# Mutations at the Interface of a Nanobody and an N-Acetyltransferase

The target is [ribosomal protein bS18]-alanine N-acetyltransferase from Kingella.

Target sequence: MIQIRELLPEETAQLAQLEAKNHPSPWSEAHFKAACTSSHDTVWLLQVHQEWAAWMVWQHVCGEIELHLITTAAEHRRQGLAGRLLQALEKAACTLNAQRILLEVRASNTAAQQLYHKHGFVQIATRKNYYGGTEDAWIMEKLC

Starting nanobody, numbered sequentially along the chain: EVQLVESGGGLVQAGGSLRLSCVASGIIVRLHPMAWYRQPPGNERDWVATIVGDRLYYADSVKGRFTVSRDNAKNTLYLQMNSLEPEDTATYYCWDFRNMIWGQGTLVTVSS

All structures and binding outcomes described here are computed, and none has been tested experimentally.

## 1. Pro33Ser/Val52Pro/Phe97Leu

Pro33Ser/Val52Pro/Phe97Leu is predicted to be a large loss for binding relative to the starting design, the initial template. In the template, binder Pro33 rests on target Val122, Phe97 lies against target His117 and Val122, and Val52 grazes target Leu143. The candidate cannot be placed reliably on the target, and with all three CDR loops altered, no single mutation can be blamed.

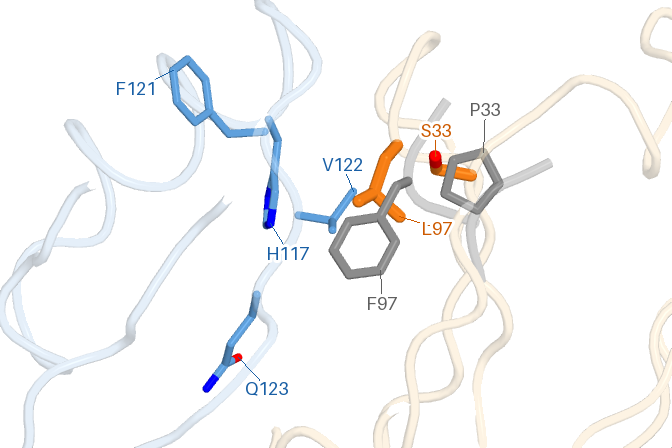
Phe97Leu and Pro33Ser near target His117, Phe121, Val122 and Gln123, with old side chains gray, new ones orange and target residues blue. In every panel, a dashed line is a polar contact in that particular model; the description keeps to bonds found in a majority of the models.

## 2. Thr50Glu/Trp95Tyr/Phe97Val

The binding prediction for Thr50Glu/Trp95Tyr/Phe97Val is a large loss. Binder Thr50 originally hydrogen-bonds to the backbone of target Gln123, while Trp95 and Phe97 in CDR3 meet target His117. No dependable complex emerges, perhaps because a charge arrives beside the target backbone just as two packing residues shrink.

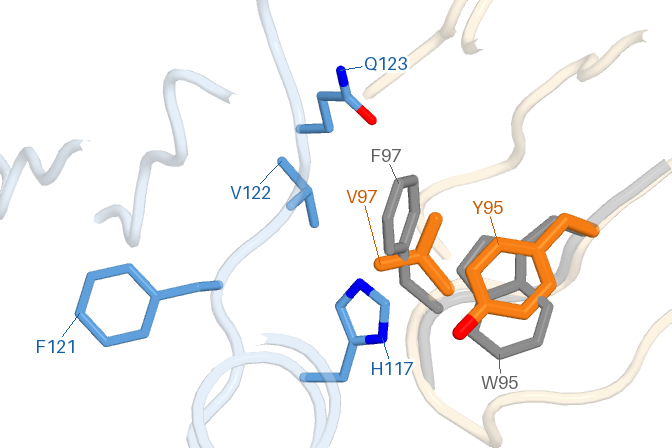
Phe97Val and Trp95Tyr, overlaid on the template pose near target His117 and Val122.

## 3. His32Tyr/Val52Asn/Phe97Leu

His32Tyr/Val52Asn/Phe97Leu appears beneficial to modeled binding, and this candidate becomes the template. Where valine only brushed target Leu143, Asn52 in CDR2 contacts target Val122 and Leu143 and hydrogen-bonds to Glu141, an amide being a natural partner for a carboxylate. Binder Leu97 keeps target His117 and exchanges Val122 for Gly120 and Phe121. Position 32 in CDR1 has no stable contact before or after.

Elsewhere, binder Tyr57 gains packing against target Glu141, binder Arg55 approaches the like-charged target Arg100, and binder Tyr37 loses target Trp138. The new hydrogen bond plausibly contributes to the gain, although this candidate does not isolate it.

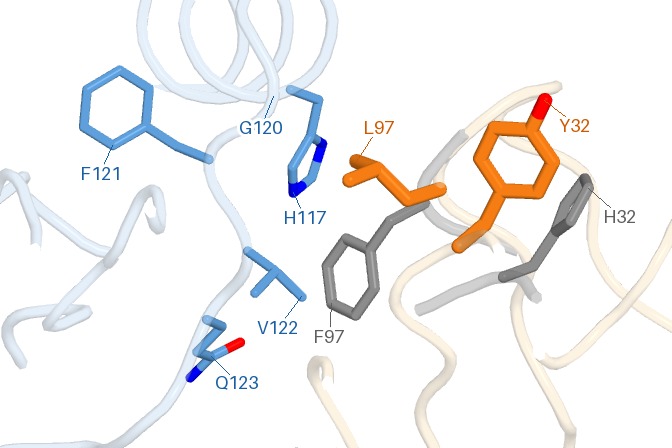
Phe97Leu and His32Tyr, shown with target His117, Gly120, Phe121 and Val122.

## 4. Thr50Gly

After Thr50Gly, the binder is expected to hold the target far more loosely than the template does. This CDR2 threonine both touches target Val122 and hydrogen-bonds to the Gln123 backbone. Glycine has no side chain for either role and adds flexibility, which may explain why no trustworthy pose is found.

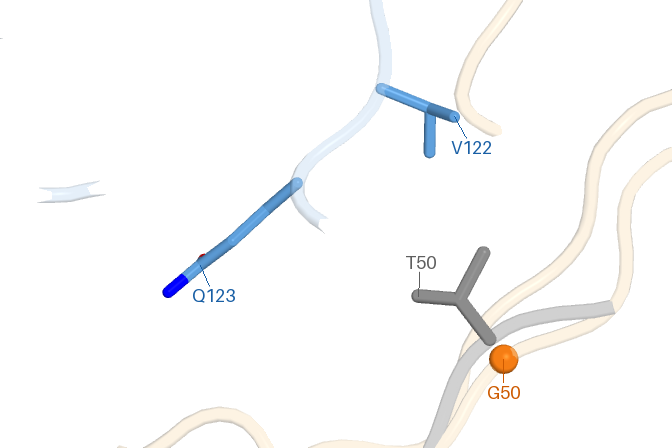
Thr50Gly, overlaid on the template pose beside target Val122 and Gln123.

## 5. Pro33Ala

Pro33Ala is a predicted gain for binding and is carried forward. Alanine preserves the CDR1 contact with target Val122, and framework Trp47 acquires a hydrogen bond to the backbone of target Gln123. Removing the proline ring may let the binder settle more comfortably against this strand.

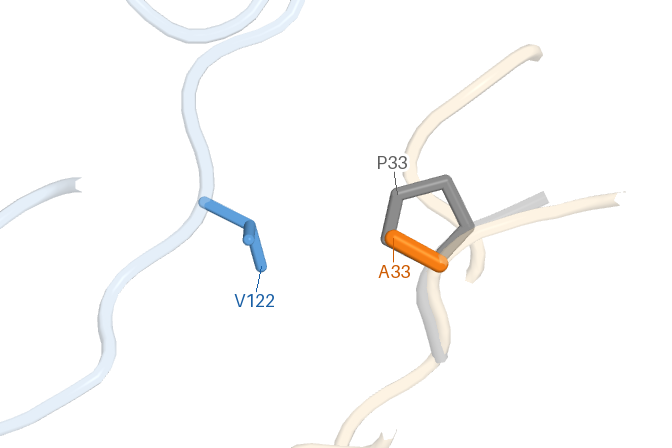
Pro33Ala beside target Val122.

## 6. Asn52Leu/Arg55Ser/Tyr57Leu

For Asn52Leu/Arg55Ser/Tyr57Leu, the computed verdict on binding is a large loss. All three CDR2 residues engage target Glu141 in the template: Asn52 and Tyr57 through hydrogen bonds, Arg55 through a salt bridge. Leucine side chains cannot hydrogen-bond and serine is short and neutral, so the lack of a credible complex probably reflects a carboxylate stripped of its partners.

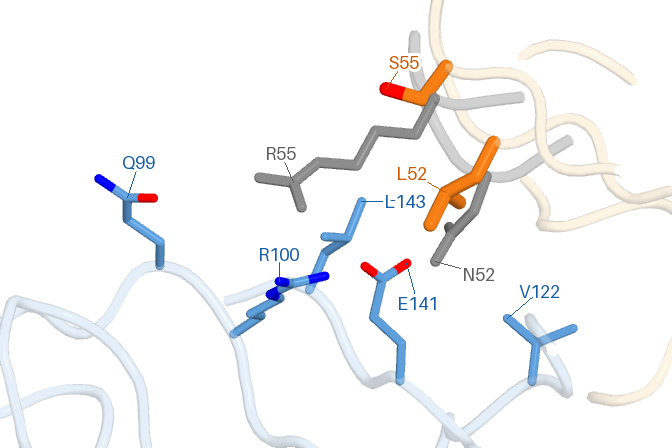
Asn52Leu and Arg55Ser, overlaid on the template pose near target Arg100, Val122, Glu141 and Leu143.

## 7. Ala33Ser

Ala33Ser appears to benefit predicted binding and enters the template. Binder Ala33 touches target Val122, whereas the more polar serine makes no persistent target contact, so the contacts do not explain the gain. Serine was also present in candidate 1, which shows that an unfavorable combination can include a mutation that helps in another setting.

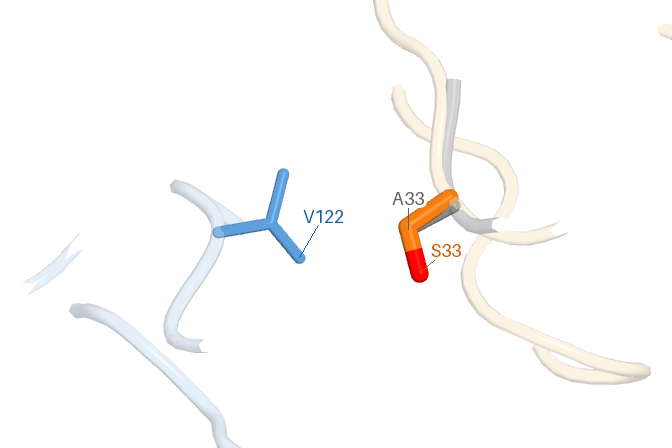
Ala33Ser beside target Val122.

## 8. Tyr32Arg

With Tyr32Arg, the modeled grip on the target is much weaker than the template's. In the current template, binder Tyr32 has come to lie against target Leu143, while arginine finds no lasting partner. An aromatic ring presumably suits this nonpolar side chain better than a flexible, charged group does.

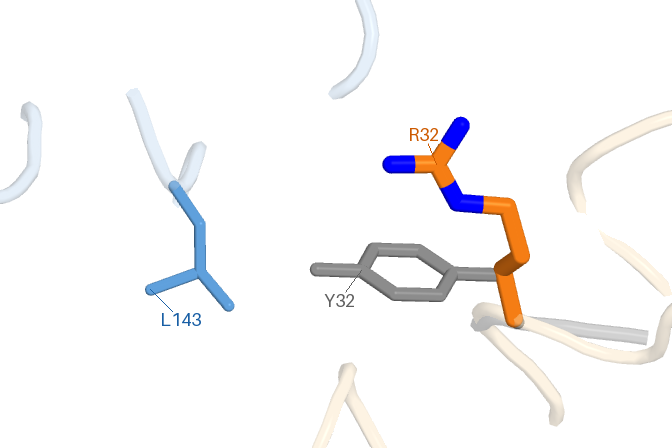
Tyr32Arg beside target Leu143.

## 9. Arg55Leu

Arg55Leu amounts to a large predicted loss for binding. Binder Arg55 forms a salt bridge with target Glu141 and leans on Leu143, despite sitting near target Arg100. Leucine removes any repulsion from that neighbor but gives no reliable pose, suggesting that the salt bridge and the reach of arginine outweigh the cost of adjacent positive charges.

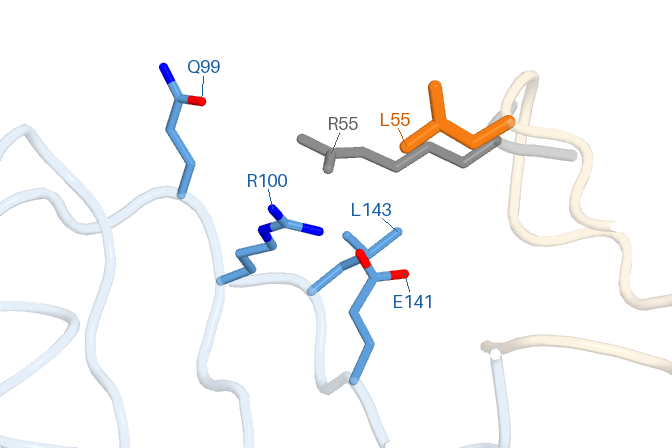
Arg55Leu, overlaid on the template pose near target Arg100, Glu141 and Leu143.

## 10. Gly53Arg/Tyr57Phe/Leu97Glu

The binding estimate for Gly53Arg/Tyr57Phe/Leu97Glu is a large loss. Binder Gly53, which skims target Leu143, becomes bulky; Tyr57 loses the hydroxyl that bonds to target Glu141; and a charge replaces Leu97 against target His117, Gly120 and Phe121. Any of these could account for the candidate's uncertain placement.

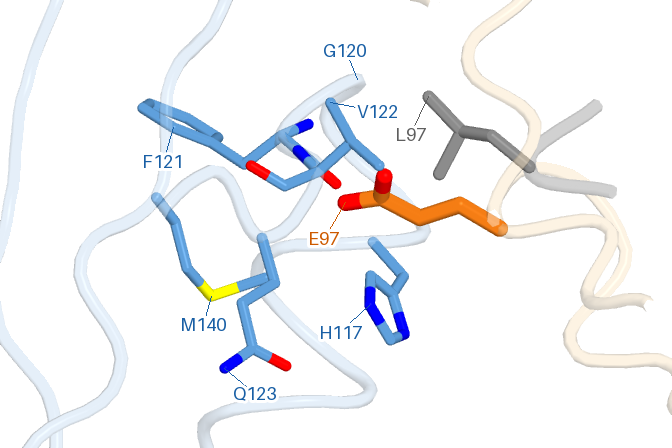
Leu97Glu, overlaid on the template pose near target His117, Gly120 and Phe121.

## 11. Tyr57Trp

Tyr57Trp appears strongly detrimental to computed binding. Binder Tyr57 lies against target Ile124 and Glu141 and hydrogen-bonds to the latter. Tryptophan yields no convincing complex, possibly because its ring is larger and its hydrogen-bond donor is positioned differently.

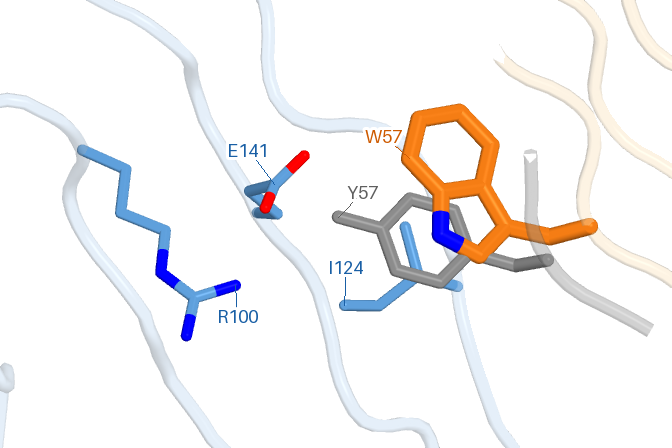
Tyr57Trp near target Arg100, Ile124 and Glu141.

## 12. Tyr57Phe

After Tyr57Phe, the binder is predicted to hold on much less tightly than the template. Phenylalanine retains the ring that meets target Ile124 and lacks only the hydroxyl, yet the binding mode becomes uncertain. This points to the hydrogen bond with target Glu141 as a central contribution of the tyrosine.

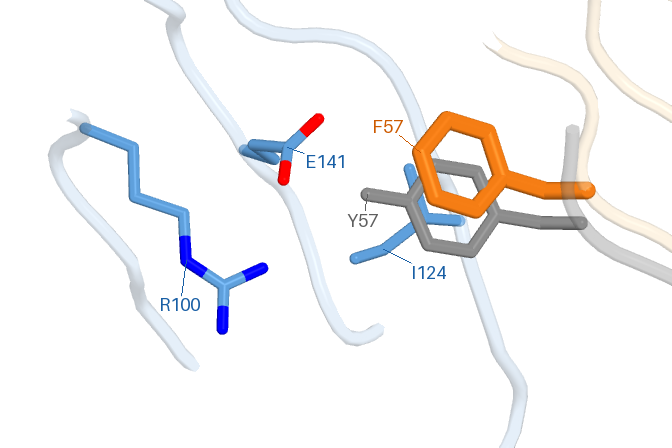
Tyr57Phe near target Arg100, Ile124 and Glu141.

## 13. Leu97Phe

Leu97Phe, a return to the starting residue, is a predicted loss for binding. The ring keeps target His117 but contacts Val122 and Gln123 in place of Gly120 and Phe121, and binder Thr50 loses its packing against target Val122. The smaller, branched leucine seems to fit this target loop better, which supports a share for it in the gain of candidate 3.

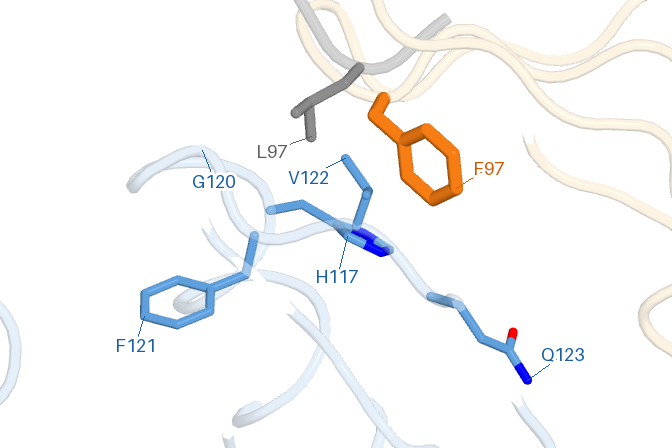
Leu97Phe among target His117, Gly120, Phe121, Val122 and Gln123.

## 14. Tyr32Ile/Thr50Ser/Trp95Ile

The modeled result of Tyr32Ile/Thr50Ser/Trp95Ile is a large loss of binding. Binder Ser50 keeps the hydrogen bond to the target Gln123 backbone but not the Val122 contact, and the isoleucines at 32 and 95 lose target Leu143 and His117, respectively.

The rest of CDR3 is also affected: Leu97 trades target Gly120 and Phe121 for Val122, Met100 loses target Lys118, and Arg98 nears the like-charged target Lys142. The three smaller side chains probably give up too much packing between them.

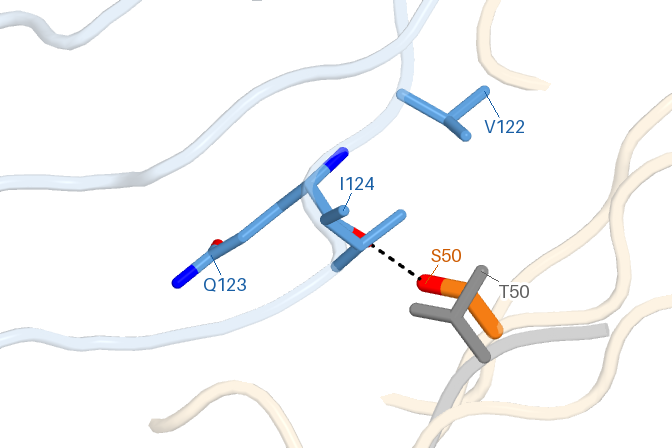
Thr50Ser beside target Val122, Gln123 and Ile124.

## 15. Tyr57His

Tyr57His appears highly detrimental to predicted binding. Binder His57 still touches target Ile124 but loses both the packing and the hydrogen bond with Glu141. Although histidine can donate a hydrogen bond, it is probably too short here. All the replacements at this position are consistent with a need for a precisely placed donor.

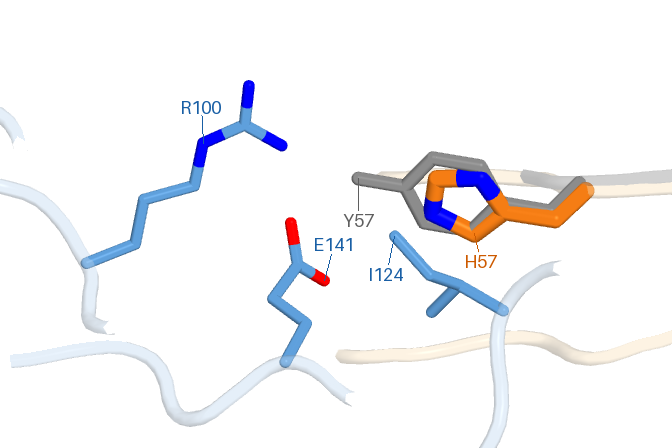
Tyr57His near target Arg100, Ile124 and Glu141.

## The resulting design and the target's preferences

The best design is candidate 7, which carries His32Tyr/Pro33Ser/Val52Asn/Phe97Leu. It is predicted to bind far better than the starting nanobody, and its interface is modeled with confidence.

Final sequence: EVQLVESGGGLVQAGGSLRLSCVASGIIVRLYSMAWYRQPPGNERDWVATINGDRLYYADSVKGRFTVSRDNAKNTLYLQMNSLEPEDTATYYCWDLRNMIWGQGTLVTVSS

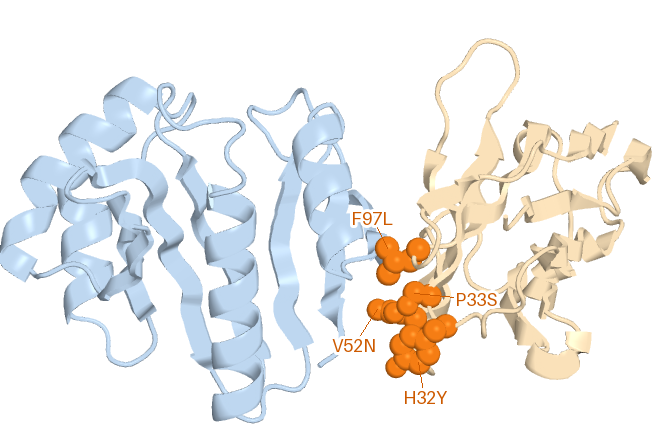
The final complex, with the target pale blue, the binder pale orange and the side chains that differ from the start as orange spheres.

The predictions favor a polar CDR2 cluster around target Glu141, made of Asn52, Arg55 and Tyr57, with single mutations supporting the last two. Along target Val122 to Ala125, they favor threonine at binder position 50, which combines packing with a backbone hydrogen bond. Framework Tyr37 and Trp47 also contact this strand, although neither is varied.

Around target His117, the preferred binder surface is nonpolar, comprising Trp95, Met100 and leucine rather than phenylalanine at 97. In CDR1, the models prefer tyrosine at 32, against target Leu143, and serine at 33, for reasons the contacts leave open. They disfavor removing partners of target Glu141, exchanging binder Tyr57 even for another aromatic residue, placing arginine at 32 or glycine at 50, and shrinking several packing residues together.